Side-chain swaps in a minibinder against VCM66_2532

The target is the UPF0270 protein VCM66_2532 from Vibrio cholerae serotype O1.

Target sequence: MIIPWQEIAPETLDNLIREFVLREGTDYGDIEVSLDEKIAQVRTQLQSGQAVIVYSELHETVDIKCHPF

Starting binder, our first baseline: NPPSYKLRVVDIEPKDVTLKNVDRILEDIYRELLRLAKRIPPGSSYVVIVAIIAGGLPVIFPLMIKPGISEEELEKKYLRLRKRFKKAVKAAQ

Modelled complex:
């Protein structure tokens, strides 16, 4: 199930994006891309439609799908 | 995946969650879930996103409330959230 990012309060959306970036295994040994840069990339992808927020009713989880096909 | 209902997002963001207040905060969350379930508009569903900061890290607890959800099913959803919520708060202490 796709949740429109526009329906999510800004502070909640920020926390959701940050949680996703941290969960997806940010390699802190890689100094080329910071945590804040990854968060900004995901936000841009959501705003452009390149990423979508997916709720799983079965698993009761929220995830972000980048490149949704 | 077209829904047969309009999707509404409800955010719940308790602040300053500790082991001292976690049970009261969870009780308040359950009361809000009950209120939402009783007032859900026809043809709508709620995705409730509970978000906290635990140990400086965001933790997200999503759940869905559909029209006509039984009190028993809502309680089951709450108890799953409660378990995860308390575990996250305890781990941050």

Every structure and outcome here comes from computed predictions, not measurements.

Problem: The K66I mutant is predicted to bind better than the baseline. Agree or disagree?

Solution: Disagree; it probably binds worse in the model. The binder's Lys66, in a loop, forms a salt bridge with target Glu57. Isoleucine has no charge to offer and finds no lasting partner, which may explain the decline. We keep the baseline.

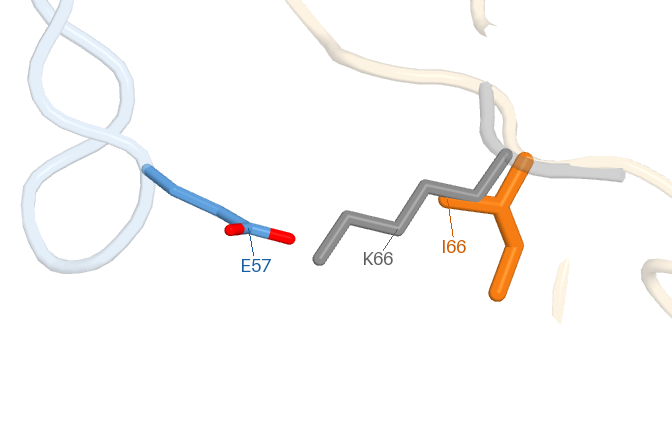
K66I beside target Glu57, with the old side chain gray, the new one orange and the target's residues blue. Each close-up shows one of several predicted models, with close polar atoms joined by dashes; a bond that most other predictions lack is treated as absent in the text.

Problem: How would predicted binding shift if the binder took on A51N+I60V+F61A?

Solution: It would weaken. On the binder's second strand, Asn51 gains hydrogen bonds to target Thr12 and Asn15. On the third, Val60 adds a backbone hydrogen bond to target Glu19 but loses isoleucine's contact with target Leu16. Binder position 61 has no stable contact either way. Lost packing may outweigh the new bonds, though we cannot single out a swap. None is kept.

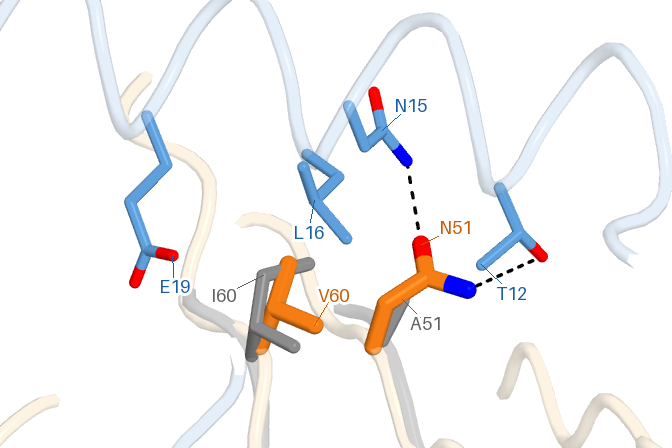
I60V and A51N with target Thr12, Asn15, Leu16 and Glu19.

Problem: Suppose we swap in V47Y. Is that a predicted upgrade?

Solution: No, a downgrade. The binder's Val47, on the second strand, grazes target Ile3. Tyrosine instead lies against target Met1, which binder Leu7 no longer touches. Perhaps the large ring crowds its neighbours. Valine stays.

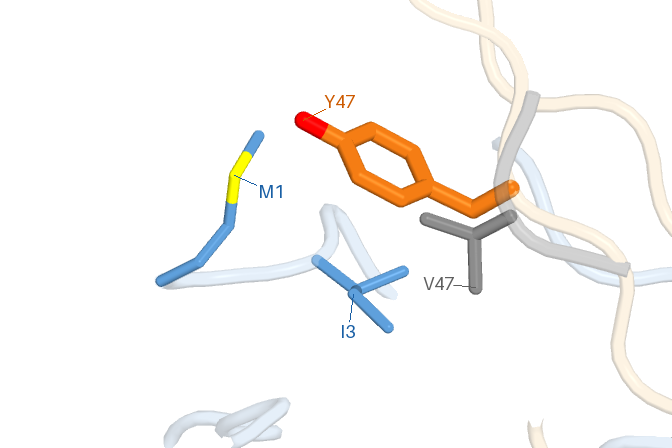
V47Y with target Met1 and Ile3.

Problem: Which direction does computed affinity move with N1F+P62L+R80H?

Solution: Downward. Replacing Arg80 in the binder's second helix removes a salt bridge to target Glu60, and binder Lys77 loses its bridge there too. On the binder's third strand, Leu62 keeps proline's contacts with target Tyr55 and Val62 but not Thr61, while binder Met64 lets go of that tyrosine. Binder position 1 stays unengaged. Lost charge pairing or disturbed strand packing could be responsible, and the baseline stands.

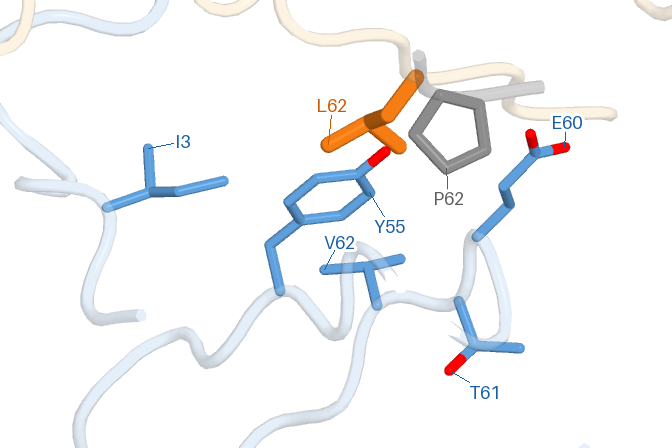
P62L with target Tyr55, Glu60, Thr61 and Val62.

Problem: What consequence does D11W have for modelled binding?

Solution: Essentially none. Asp11, on the binder's first strand, rests against target Ala9 and Thr12. Tryptophan covers target Thr12, Asn15 and Leu16, while nearby binder residues gain some contacts and lose others. The exchanges appear to cancel, so aspartate remains.

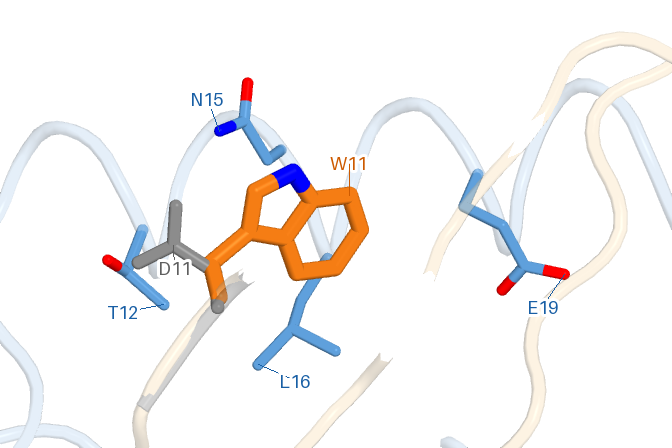
D11W with target Thr12, Asn15, Leu16 and Glu19, the old binder overlaid on the new pose.

Problem: How does P58K+P62K+K66H fare against the baseline?

Solution: Far worse, by prediction. In the baseline, binder Pro58 on the third strand nestles against the target's helical Asn15, Arg18, Glu19 and Leu22. Binder Pro62 meets the target's strands, and binder Lys66 pairs with target Glu57. All these sites change at once, but the mutant cannot be placed reliably, so no new contacts explain the drop. We discard it.

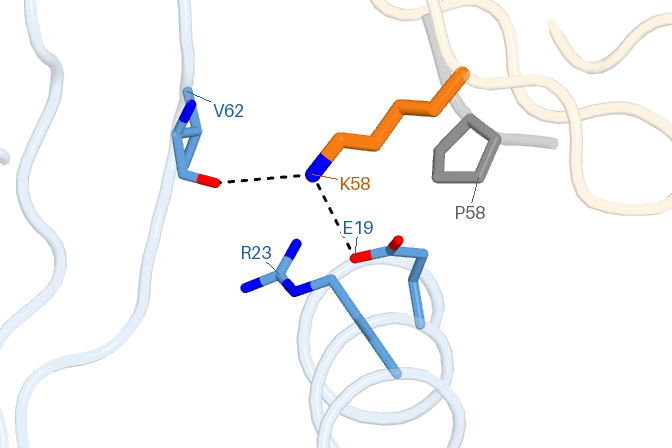
P58K with target Glu19, Arg23 and Val62, the old binder overlaid on the new pose.

Problem: N1V+D11H+L63H improves predicted binding. Agree or disagree?

Solution: Disagree; it comes out far worse. Beforehand, binder Asn1 has no regular partner, binder Asp11 touches target Ala9 and Thr12, and Leu63 on the binder's third strand only brushes target Tyr55 and Glu60. The mutant's position on the target is uncertain. Losing leucine might disturb the binder's own fold, but that is conjecture. The baseline holds.

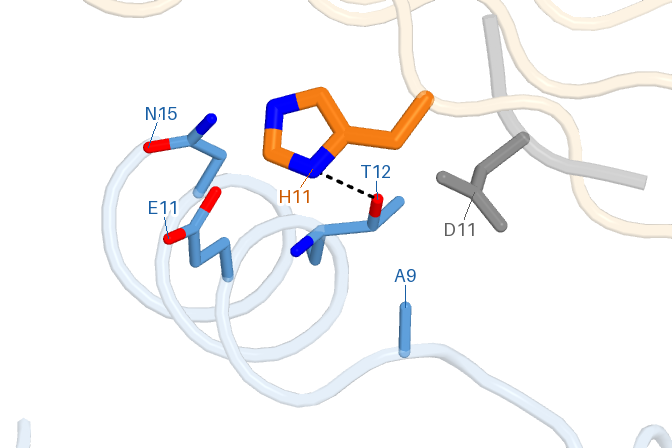
D11H with target Ala9, Glu11, Thr12 and Asn15.

Problem: How would binding be expected to shift with E13L+P58N+R84N?

Solution: It would weaken greatly. In a binder loop, Leu13 removes a like-charge pairing with target Glu11 but gives up glutamate's hydrogen bonds to target Thr12. Binder Asn58 hydrogen-bonds to target Asn15 yet loses proline's contact with target Leu22. On the binder's second helix, Asn84 loses arginine's faint contact with target His59 and Glu60. Any of these losses could matter, and we keep none of the swaps.

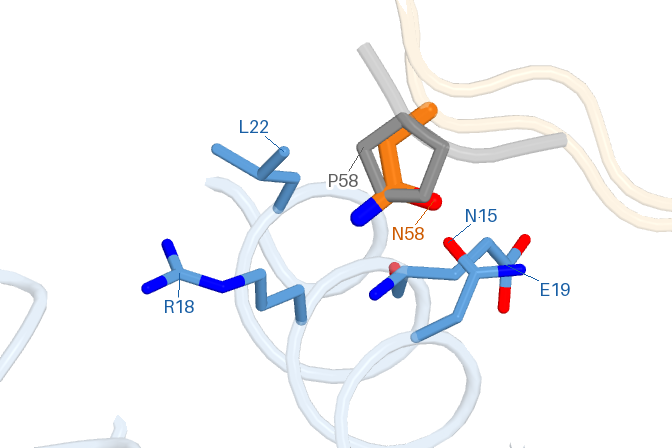
P58N with target Asn15, Arg18, Glu19 and Leu22.

Problem: Suppose V59H goes in. Would that upgrade predicted binding?

Solution: Yes, and it becomes the baseline. Val59, on the binder's third strand, has no persistent target contact, and histidine only skims target Glu19. Some contacts elsewhere disappear, so the interface offers no clear explanation for the gain.

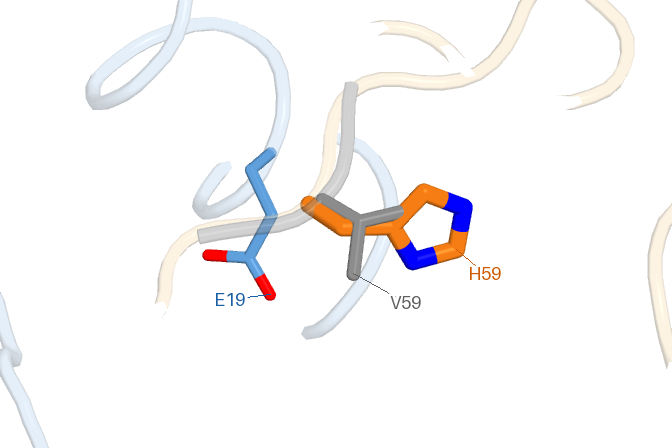
V59H with target Glu19.

Problem: Which way does modelled affinity move with R39K+P62A+R84K?

Solution: Upward, and all three swaps carry forward. Binder Ala62 retains contact with target Tyr55, shedding proline's contacts with target Glu60, Thr61 and Val62, while binder Ile49 now reaches that valine. Binder Lys84 hydrogen-bonds to the target backbone at His59, where arginine uses Glu60. Position 39, in the binder's first helix, stays out of the interface. Alanine is small and, unlike proline, has a backbone NH, so it may suit the strand better, but its effect is not isolated.

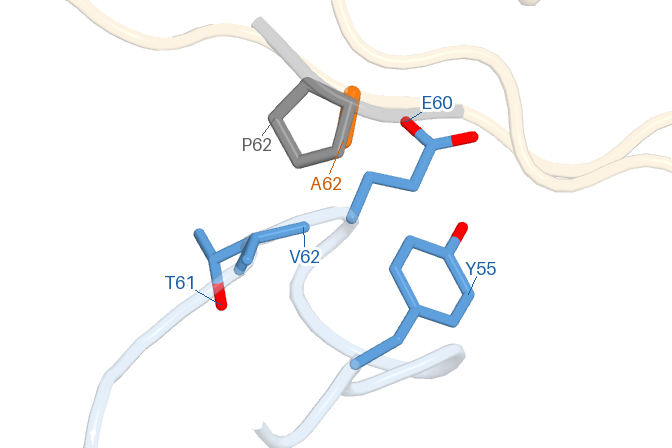
P62A with target Tyr55, Glu60, Thr61 and Val62.

Problem: What does V47L do to predicted binding?

Solution: It leaves it about unchanged. Leucine sits against target Ile3 and Tyr55, just as the binder's valine now does, with mixed gains and losses elsewhere. This site seems to tolerate a slightly larger aliphatic group better than tyrosine's ring. We retain valine.

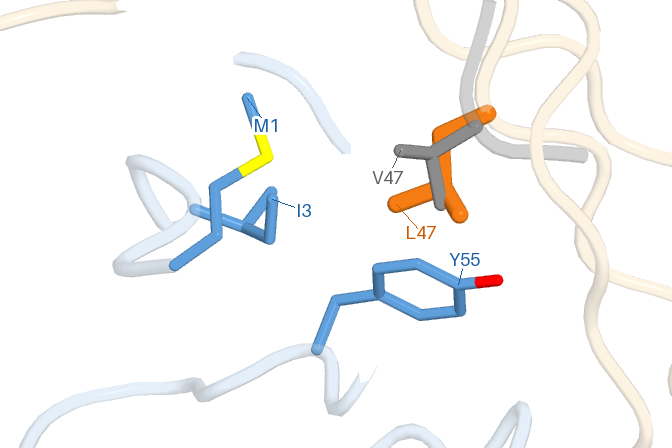
V47L with target Met1, Ile3 and Tyr55.

Problem: Briefly, how does I60S+K66R+K84R compare with the baseline?

Solution: It fares slightly better in the prediction and takes over as baseline. Binder Ser60 trades isoleucine's packing for backbone and side-chain hydrogen bonds to target Glu19. Binder Ile49 and Ala51 pick up target Leu16 and Asn15, respectively, perhaps compensating. Binder Arg66 preserves the salt bridge to target Glu57, and binder Arg84 bonds to the target backbone at both His59 and Glu60. The small gain belongs to the set.

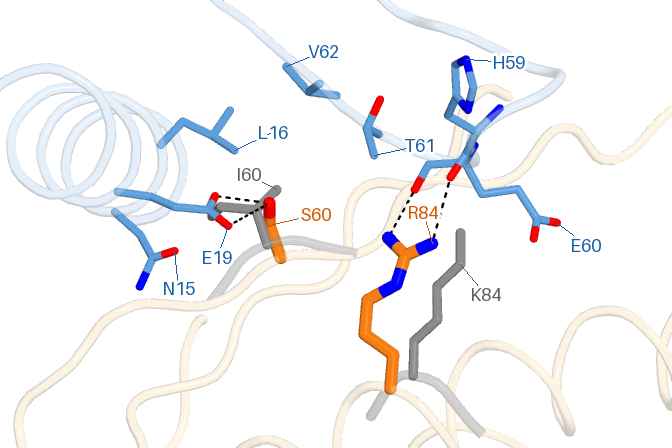
I60S and K84R with target Asn15, Leu16, Glu19, His59 and Glu60.

Problem: P14Y+A62I+M64K is a better binder than the baseline in the model. Agree or disagree?

Solution: Disagree; it is predicted to bind far worse. In a binder loop, Tyr14 loses proline's contacts with target Glu11 and Thr12. Binder Ile62 keeps alanine's backbone bond to target Glu60 and reaches target Val62, which binder Ile49 releases. On the binder's third strand, Lys64 holds target Tyr55 but loses methionine's contact with target Glu57, forming no salt bridge. Added bulk and charge may suit this strand poorly, though the loop could share the blame. We set it aside.

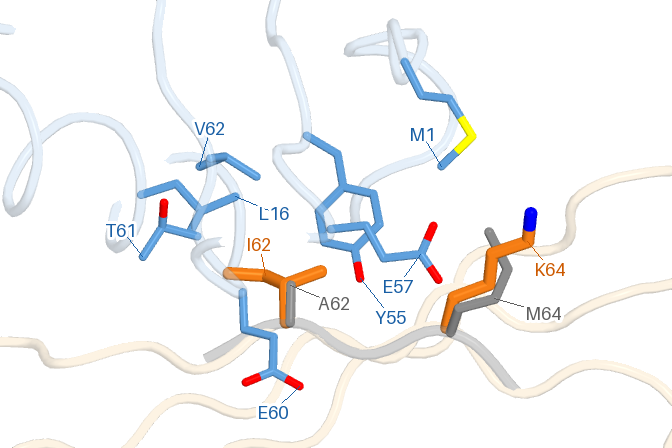
A62I and M64K with target Tyr55, Glu57, Glu60, Thr61 and Val62.

Problem: How would computed binding shift with K39E?

Solution: It would hardly move. Neither lysine nor glutamate at binder position 39 engages the target, which plausibly explains why reversing the charge matters so little. Lysine stays.

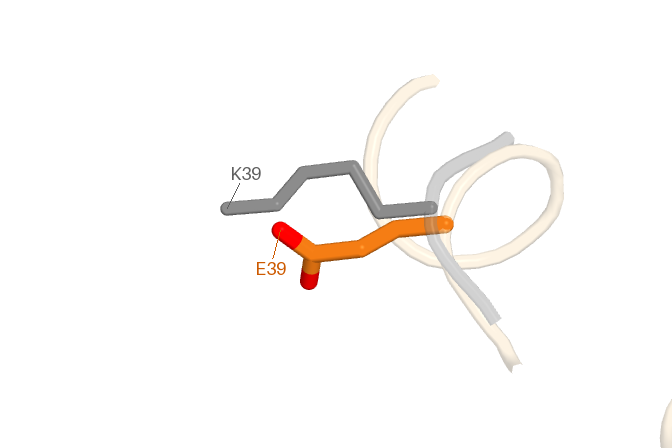
K39E, with no target residue near enough to draw.

The best design overall carries R39K+V59H+I60S+P62A+K66R, with binder position 84 back at its original arginine. It is predicted to bind far better than the start, through a confidently modelled interface.

Final sequence: NPPSYKLRVVDIEPKDVTLKNVDRILEDIYRELLRLAKKIPPGSSYVVIVAIIAGGLPHSFALMIRPGISEEELEKKYLRLRKRFKKAVKAAQ

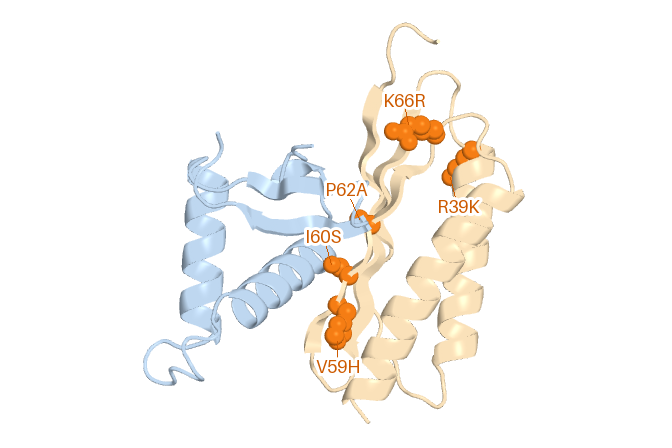
The final complex, with the target pale blue, the binder pale orange and side chains that differ from the start as orange spheres.

So what does this target want? The predictions favor a largely nonpolar strand surface. Binder Leu7, Val9 and Val47 cover the target's N-terminal stretch, and binder Ile49 meets target Ile8, Thr12, Leu16 and Val62. Binder Pro58 lies along the target helix, while binder Ala62 and Met64 rest on target Tyr55.

Around that surface, they favor partners for the target's acids: a positive side chain at binder position 66 for target Glu57, binder Arg80 for target Glu60 and, more tentatively, binder Ser60 for target Glu19. Binder Arg84 supplies hydrogen bonds to the target backbone, and binder His59 helps for reasons that remain unclear.

On the binder, the predictions argue against tyrosine at 47 and probably isoleucine at 66. Judging only from combined swaps, they also discourage replacing Pro58, putting a bulky side chain at 62, or trading Leu63 and Met64 for polar or charged residues.